Interface edits to an antibody Fv against PurS

The target was the bacterial phosphoribosylformylglycinamidine synthase subunit PurS.

Target sequence: MRYNIRIAVERKKGVADPEGKTIFEALGRLGYEKVKSVRVAKLFDVVINAKNENEAKSVAEEISERVLSNPVIETFTILSISETGDGGNE

Starting Fv, with VH and VL each numbered sequentially: VH: EVQLVESGGGLVQPGGSLRLSCAASGFTISDNIIHWVRQAPGKGLEWVASILIDEGLISYADSVKGRFTISADTSKNTAYLQMNSLRAEDTAVYYCARGPYSLFLYYFDYWGQGTLVTVSS VL: DIQMTQSPSSLSASVGDRVTITCRASQSVSYNLAWYQQKPGKAPKLLIYSVDKLQSGVPSRFSGSRSGTDFTLTISSLQPEDFATYYCQQLDLSNSPTITFGQGTKVEIK

The predicted pose of the binder on its target:
């Protein structure tokens, strides 16, 4: 069966966010003074072929910890798991 | 030891104001999201407000928007709930609670003991 | 807004029984569902977060699962200290973060 899994990866408290900082400074130069902060996170949509939802979740957690995030400076959160209407196994 | 202690509850007339405090110890409040959750006598739990201090990210339940203000003072390690234009339906035990520092994951792993607010003529 | 409907609203069971409480969302929700236990006169206590993750210090007889929009808390063998009211809690991130609790399930020990 095919599962679409949405995963968020965000920096831990106190970890620098250079992209967010650069965007915030650009907004200030453009006159958007009401913007007080910018923080960037990553969103992954992953398609996983698995026997069931529990297997799909386990694979998603493994790749999130080992590949999609750096667990020293980041955390991941599984936001949703949905089975596609096709359900095909390749 | 992680602790949250609410204070400032009491009896107030409709239309009045009250400020609740949530003093935290055993952790720094800017390392977490701080929430207010209330429970009317004999009723279930109702989320009220949340704050992620460093980001200035604040959320309110529709039932309290425009009347309640969540804030924090990191130098005192204390969160606040300013309650204005109080109504009888605001009568409840008010809990503060802690959750993980995350934009995407909200659960309440530590709760205070609660403070009772009674809004009555 | 997402509505969370718990069932049953109350139940009575004997020590040793398997107890199941269901929380149904009115529409698809995130994987961020939590379960809380509340004893009379006390603050709620977190049992389960992220559908099926057991909070530290919570007995292993508590477990959580999901099927579609149906979320289940199971107590595999009910103990005298488990009489309490149980609440589910979900998070909606489609707009501003919105947190909703189920209406509660009261578990009484025979």

All structures and binding effects here were computed, and would need confirming by experiment.

1. The first mutant was VH p.Leu52Pro + p.Tyr101Glu + p.Leu105Phe. In the parent, here the starting design, Leu52 grazed target Arg39, Tyr101 lay against target Lys13, and Leu105 against target Thr77. The predicted consequence for complex formation was a loss, so the parent stayed. Glu101 formed salt bridges with Lys13 and Arg39, and Phe105 still met Thr77, but Pro52 made no lasting contact and VH Glu55 stopped packing against Arg39. The new charge pairs apparently could not offset the other changes.

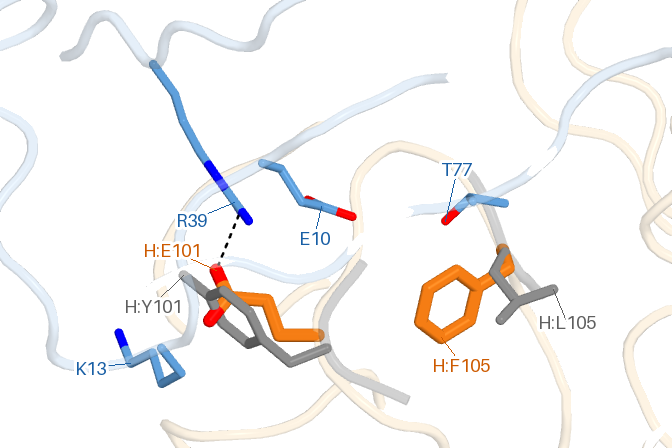
VH p.Tyr101Glu + p.Leu105Phe, with old side chains gray, new ones orange, and target Glu10, Lys13, Arg39 and Thr77 blue. Each close-up shows one of several predicted models, with close polar atoms joined by dashes; the text goes by what most predictions agree on, which may be fewer bonds.

2. VH p.Tyr101Trp + VL p.Tyr31Met replaced two tyrosines. Tyr101 touched target Lys13, while Tyr31 rested against target Lys57, Ile78 and Ile81 and shared a backbone hydrogen bond with Leu79. Recognition was predicted to continue about unaltered, and neither edit was kept. Trp101 added target Arg39, which VH Leu103 released. Met31 lost Lys57 but packed along Ile78 to Ile81 with the backbone bond intact, suggesting an even trade.

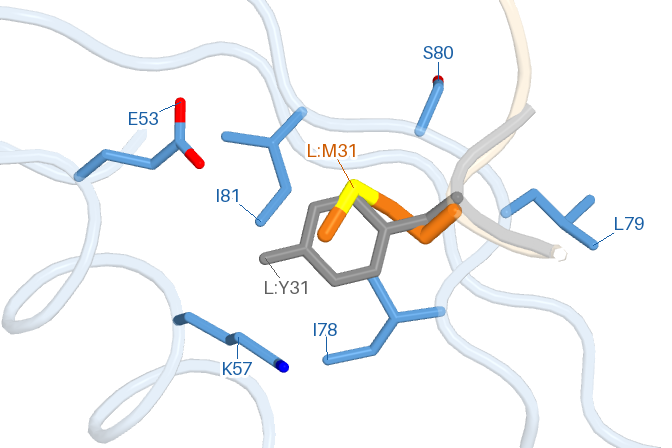
VL p.Tyr31Met beside target Lys57 and Ile78 to Ile81.

3. VH p.Gly56Tyr + VL p.Val29Asn changed two residues that had no stable contact with the target. In summary, the prediction was an improvement, and this mutant became the parent. Tyr56 lay against target Lys36, and Asn29 against target Ser80. An aromatic ring suits the aliphatic stem of a lysine, and either edit may have helped by widening the interface.

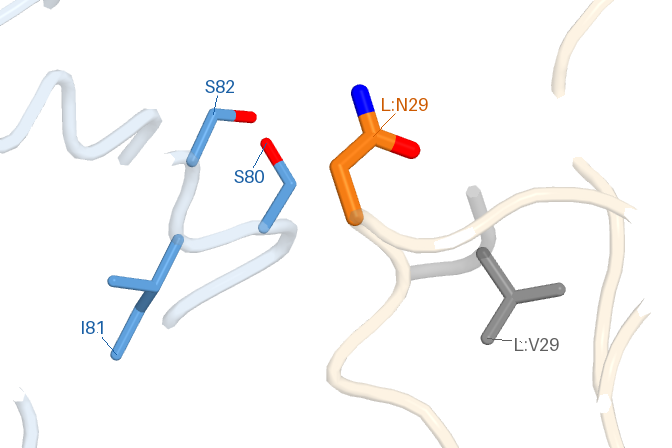
VL p.Val29Asn near target Ser80, Ile81 and Ser82, with the old binder superposed on the new pose.

4. VH p.Asp54Phe + p.Ser102Asp altered Asp54, salt-bridged to target Lys13, and Ser102, hydrogen-bonded to target Glu10. The computed effect on complex formation was a large loss, and the mutant was dropped. Phe54 only brushed target Ser37, and Asp102 put a negative charge beside Glu10. Repulsion and the missing polar bonds probably outweighed new contacts from VH Asp31 to Lys13 and from VL Asn29 to target Ser82.

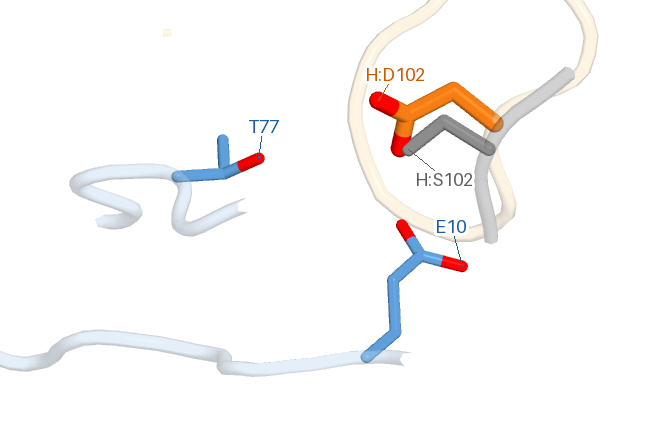
VH p.Ser102Asp with target Glu10 and Thr77.

5. VL p.Asn29Met + p.Ser30Met replaced Asn29, which lay against target Ser80, and Ser30, which grazed target Leu79. With these edits, recognition was expected to remain much the same, and the parent stood. Both methionines skimmed Leu79, and Met29 also skimmed Ser80. The longer hydrophobic side chains seemed to find no pocket along this strand.

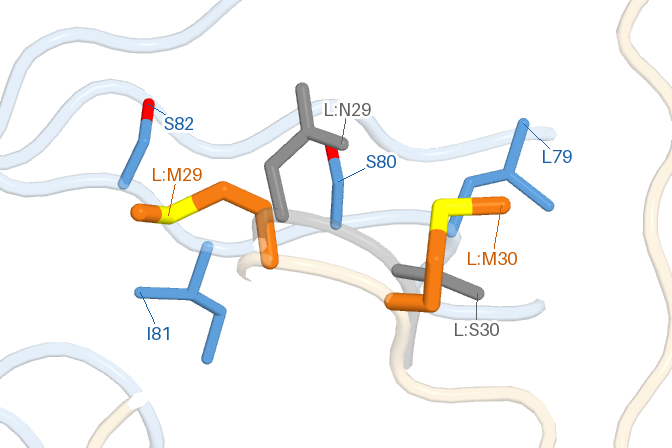
VL p.Asn29Met + p.Ser30Met along target Leu79 to Ser82.

6. Next came VH p.Glu55Tyr + p.Tyr101Arg. Glu55 had a backbone hydrogen bond to target Ser37 and a salt bridge to target Arg39; in this parent, Tyr101 touched both Arg39 and target Lys13. The prediction amounted to a setback, and both edits were discarded. Tyr55 kept the Ser37 bond and met Arg39 through packing and a hydrogen bond. Arg101 touched only Lys13, VH Asp54 lost its bridge to that lysine, and VH Leu103 left Arg39. Removing an acid and adding a base likely suited this basic patch poorly.

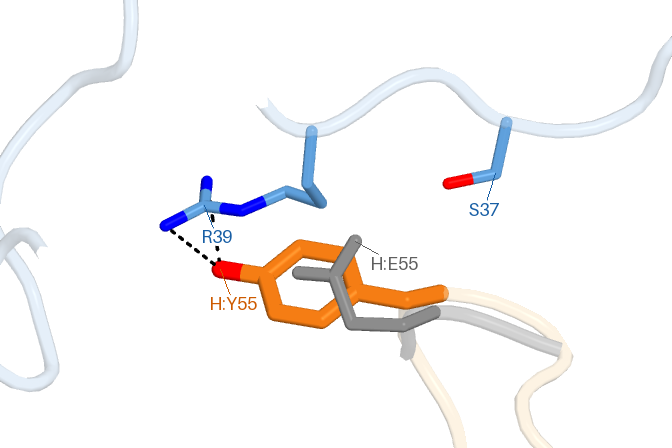
VH p.Glu55Tyr with target Ser37 and Arg39.

7. Before VH p.Asp31Asn + VH p.Ser102Gly + VL p.Leu93Tyr, Asp31 and Leu93 lightly touched target Lys13 and Leu79 respectively, and Ser102 bonded to target Glu10. The modelled consequence for binding was a loss, leaving the parent in place. Asn31 remained marginal and Tyr93 settled against Leu79, but Gly102 had no hydroxyl to offer Glu10. That missing bond was a plausible cause.

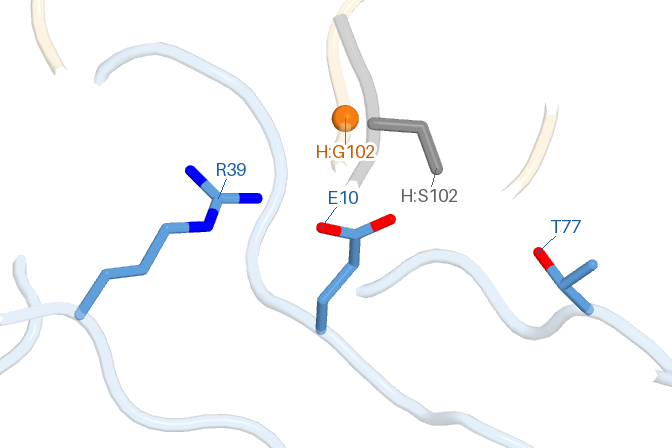
VH p.Ser102Gly near target Glu10, Arg39 and Thr77.

8. VH p.Ser102Ala + VL p.Ser28Met changed the serine bonded to target Glu10 and another that made no persistent contact. Recognition was predicted to deteriorate sharply, and the mutant was set aside. Ala102 scarcely reached Glu10, Met28 stayed unengaged, and VH Phe104 lost target Thr77. Since alanine is serine without its hydroxyl, this pointed to the hydrogen bond, which may also have steadied the loop.

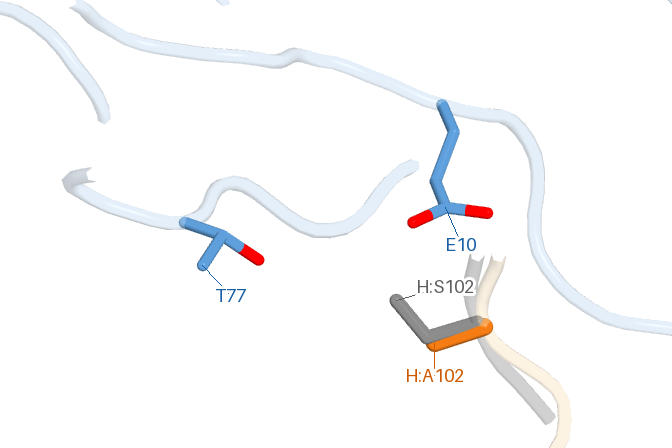
VH p.Ser102Ala with target Glu10 and Thr77.

9. VL p.Asn29Ser + p.Asn32Trp replaced Asn29, resting on target Ser80, and Asn32, at the fringe of target Leu79. The computed verdict was a setback, so the parent was retained. Ser29 only grazed Leu79 and Ser80, and Trp32 found no lasting contact, although VL Tyr31 picked up Ser80. Shorter reach at 29 or poorly accommodated bulk at 32 could have been responsible.

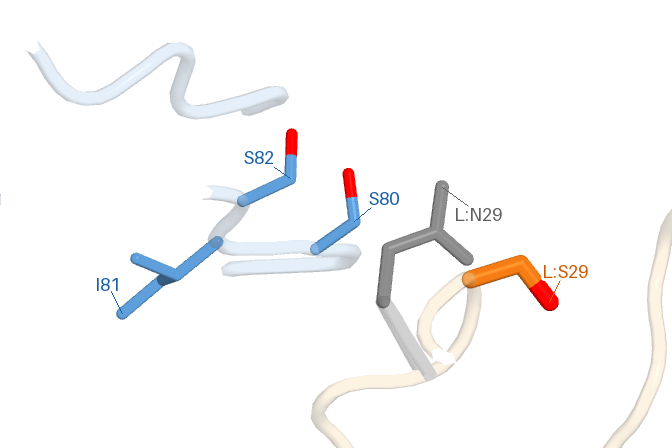
VL p.Asn29Ser beside target Ser80, Ile81 and Ser82.

10. VH p.Tyr101Ile + p.Ser102Pro + p.Leu105Glu altered CDR-H3, where Tyr101 met target Lys13 and Arg39, Ser102 bonded to target Glu10, and Leu105 covered target Thr77. For complex formation, the predicted result was a large loss, and no edit was kept. Ile101 and Glu105 made only glancing contacts, and Pro102 touched Glu10 without a hydrogen bond. VL Asn32 gained a bond to the backbone of target Ile78, apparently too little to replace the loop's lost packing and bonding.

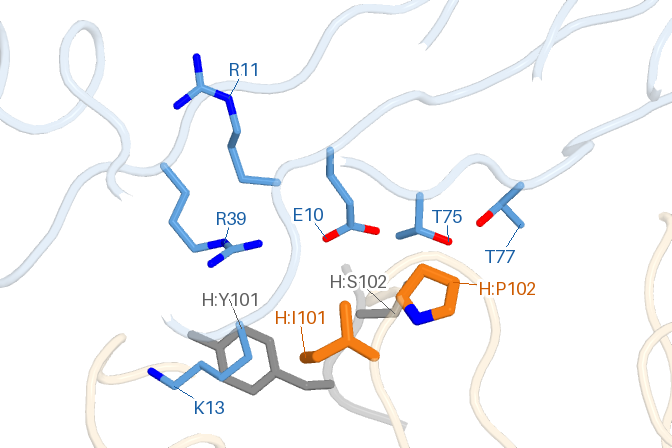
VH p.Tyr101Ile + p.Ser102Pro among target Glu10, Lys13, Arg39 and Thr77.

11. VH p.Glu55Asp + p.Leu103Phe changed two residues lying against target Arg39. Glu55 also salt-bridged it, and their backbones bonded to target Ser37 and Glu10 respectively. With both edits made, recognition was predicted to improve, and the mutant became the parent. Asp55 kept the bridge and backbone bond, though not the packing; Phe103 kept both of leucine's contacts; and VH Asp54 now also packed against target Lys13. The shorter acid may have seated CDR-H2 better, or the aromatic ring may have suited arginine's flat guanidinium group.

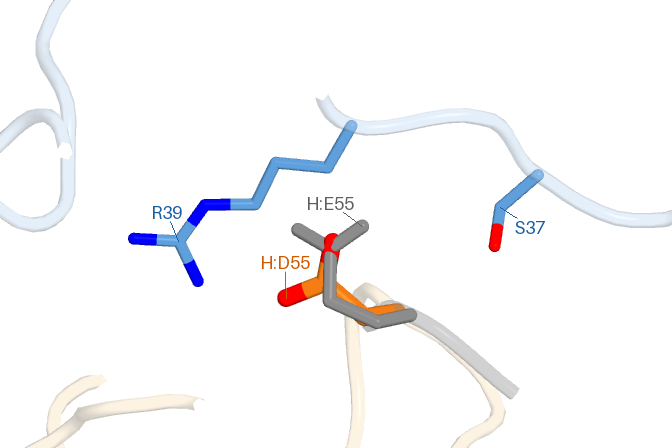
VH p.Glu55Asp with target Ser37 and Arg39.

12. VH p.Asp55Glu + p.Leu105Pro restored glutamate at the position facing target Ser37 and Arg39 and replaced the leucine on target Thr77. In sum, this was a large predicted setback, and it was not carried forward. Glu55 still engaged both partners, but Pro105 lost contact and VH Phe104 came away from target Ala41 and Thr77. Added contacts at VL Tyr31 and Arg66 did not compensate. Proline probably distorted CDR-H3, though the reversion may have contributed.

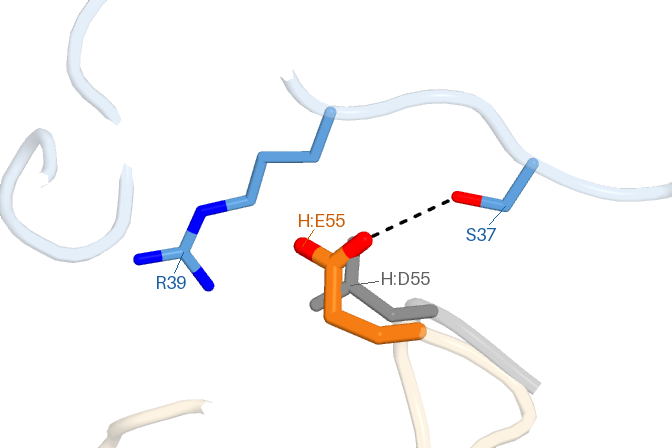
VH p.Asp55Glu with target Ser37 and Arg39.

13. VH p.Ser102Pro + VL p.Asn29Arg replaced two hydrogen-bonding residues: Ser102 bonded to target Glu10, and Asn29, in this parent, to target Ser82. The computed consequence for binding was a heavy loss, and the parent stayed. Both new residues merely brushed the target, while the backbone of VH Ser30 gained a bond to target Lys13. Losing the two original bonds was the likely cost, perhaps compounded by proline's rigidity.

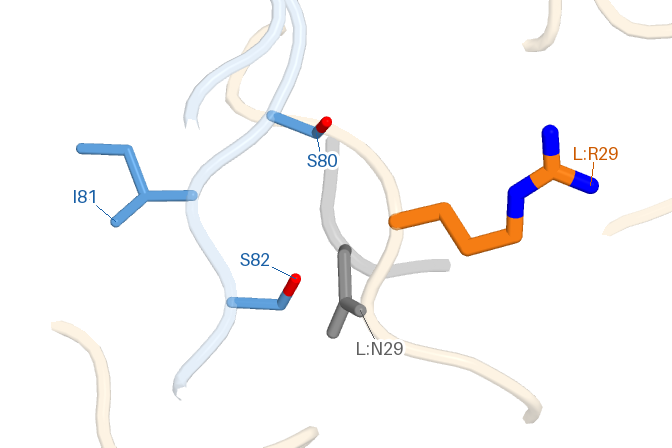
VL p.Asn29Arg near target Ser80, Ile81 and Ser82.

14. In VH p.Asn32Tyr + VH p.Ile33Asn + VL p.Asn29Asp, only Asn29 had a regular partner beforehand, target Ser82. Recognition was expected to improve, and all three edits passed into the new parent. Asp29 lay against target Ser80 and paired backbone to backbone with Ile81. VL Tyr31 gained a hydrogen bond to target Lys57, and VH Asp55 now bonded to target Ser37 through its side chain instead of its backbone. Better strand pairing was a plausible reason, although the two edited VH residues, still out of contact, could have acted indirectly.

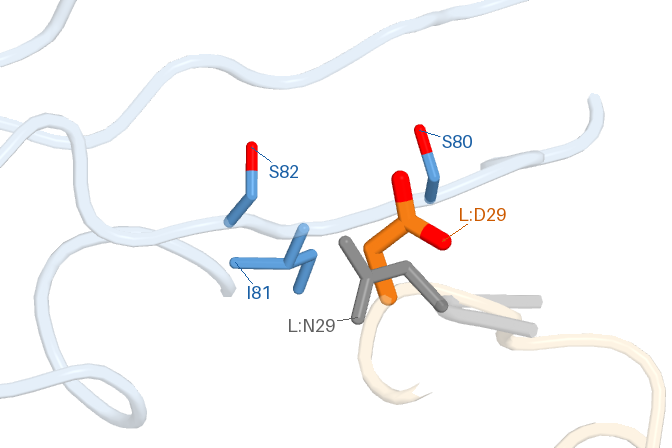
VL p.Asn29Asp along target Ser80, Ile81 and Ser82.

15. VH p.Asp54Ser + p.Asp55Thr replaced the acids salt-bridged to target Lys13 and Arg39. The overall prediction was a setback, and both aspartates were retained. Ser54 made no stable contact, and Thr55 had only a backbone bond to target Ser37, though VH Asp31 moved against Lys13. Neutral hydroxyls seemed unable to substitute for carboxylates opposite these basic residues.

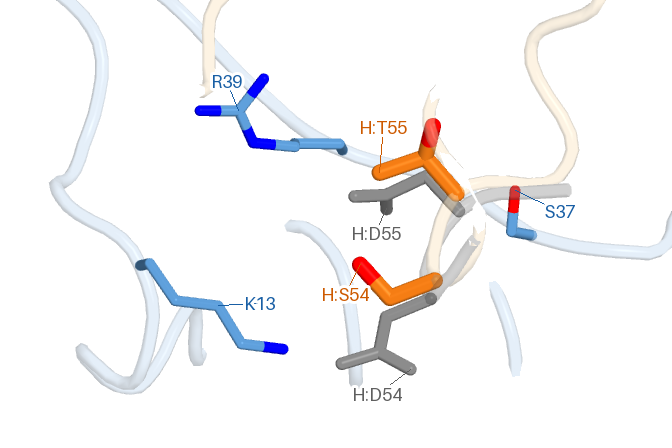
VH p.Asp54Ser + p.Asp55Thr facing target Lys13, Ser37 and Arg39.

16. VH p.Tyr56Leu + VL p.Tyr31Leu exchanged the ring on target Lys36 and the ring on target Lys57, Ile78 and Ile81. The modelled effect on complex formation was a loss, and the mutant was dropped. Leu56 still met Lys36. Leu31 kept the backbone bond to target Leu79 and touched Ser80 and Ile81, but gave up Ile78 and both packing and hydrogen bonding with Lys57. That reduced coverage may have mattered, although methionine had lost Lys57 in mutant 2 without an evident net cost.

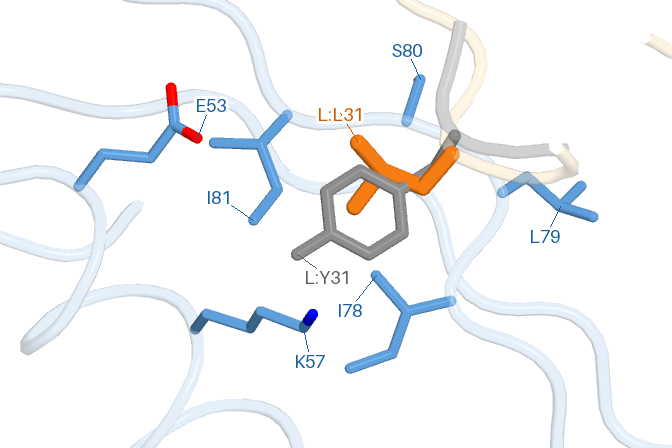
VL p.Tyr31Leu beside target Lys57 and Ile78 to Ile81.

17. VH p.Asp55Glu + p.Tyr56Asp changed Asp55, bonded to target Ser37 and Arg39, and Tyr56, resting on target Lys36. Recognition was predicted to deteriorate, so the parent stood. Glu55 held Arg39 but lost Ser37, Asp56 hardly reached Lys36, and VL Tyr31 lost its bond to target Lys57. The acid at 56 apparently sacrificed packing without earning a salt bridge, and the longer acid at 55 may have fitted less well.

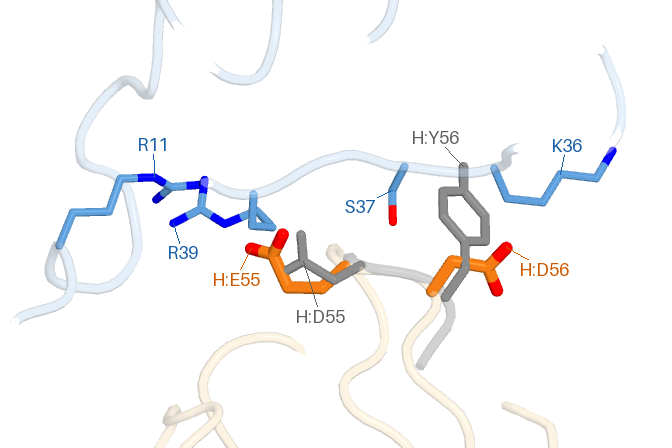
VH p.Asp55Glu + p.Tyr56Asp with target Lys36, Ser37 and Arg39.

18. VH p.Asp54Tyr + VL p.Asp29Val + VL p.Tyr31Glu altered Asp54, bridged to target Lys13; Asp29, paired with target Ile81; and Tyr31, bonded to target Lys57 and Leu79. In summary, a large setback was predicted, and the parent was kept. Tyr54 lost contact, Val29 lost the backbone bond, and VH Asp55 loosened from target Ser37 and Arg39. Glu31 retained its packing and backbone bond and salt-bridged Lys57, but sat near the like-charged target Glu53. Disruption in both chains probably outweighed the new bridge.

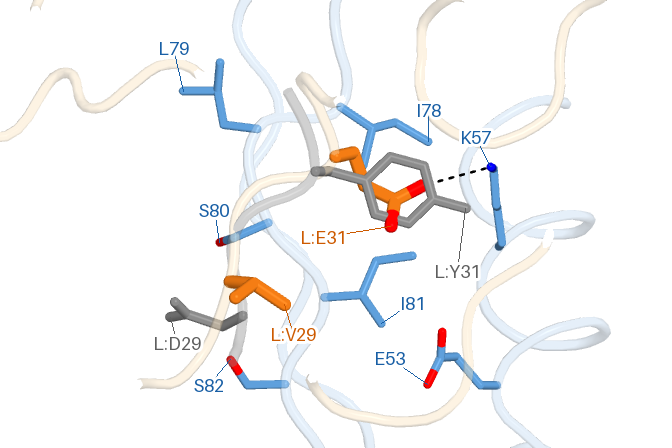
VL p.Asp29Val + p.Tyr31Glu near target Glu53, Lys57 and Ile78 to Ser82.

The best design was mutant 14, predicted to bind far better than the start, with a confidently modelled interface. It carried VH p.Asn32Tyr + p.Ile33Asn + p.Glu55Asp + p.Gly56Tyr + p.Leu103Phe and VL p.Val29Asp.

Final sequence: VH: EVQLVESGGGLVQPGGSLRLSCAASGFTISDYNIHWVRQAPGKGLEWVASILIDDYLISYADSVKGRFTISADTSKNTAYLQMNSLRAEDTAVYYCARGPYSFFLYYFDYWGQGTLVTVSS VL: DIQMTQSPSSLSASVGDRVTITCRASQSDSYNLAWYQQKPGKAPKLLIYSVDKLQSGVPSRFSGSRSGTDFTLTISSLQPEDFATYYCQQLDLSNSPTITFGQGTKVEIK

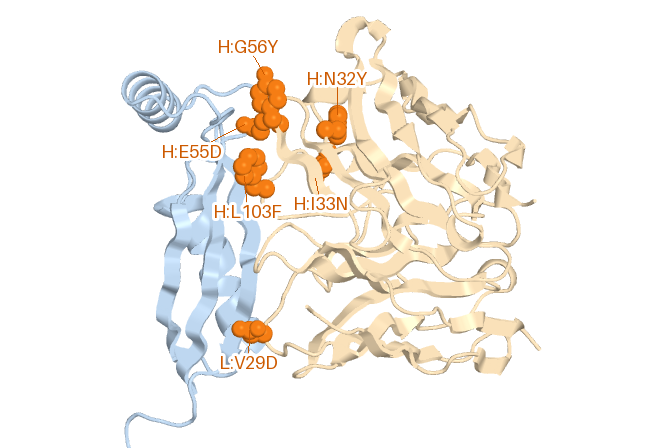
The whole final complex, with the target pale blue, the binder pale orange, and side chains that differ from the start as orange spheres.

Edits always came in groups, so preferences at single positions remained inferences. Opposite the target's basic loops, the predictions favored short acids at VH 54 and 55, for target Lys13 and Arg39. They also favored aromatic rings nearby: VH Tyr56 on target Lys36, VH Tyr101 on Lys13 and VH Phe103 on Arg39. On the target's strands, they favored a small hydrogen-bond donor at VH 102, since every mutant that removed this serine from target Glu10 fared worse. VH Leu105 covered target Thr77, and VH Phe104, never edited, supplied hydrophobic packing across target Ala8, Glu10, Ala41, Thr77 and Leu79.

In VL, the favored arrangement had Asp29 and Tyr31 pairing their backbones with target Ile81 and Leu79, with the tyrosine also reaching target Lys57. The unedited VL Asp52, Lys53 and Arg66 made salt bridges with Lys57, Glu61 and Glu53, respectively, on the target's helix. The predictions argued against proline at VH 102 or 105, bulky aromatics at VH 54, and like charges beside target Glu10 or Lys13. They generally favored adding contacts around the existing polar bonds over trading those bonds for new ones.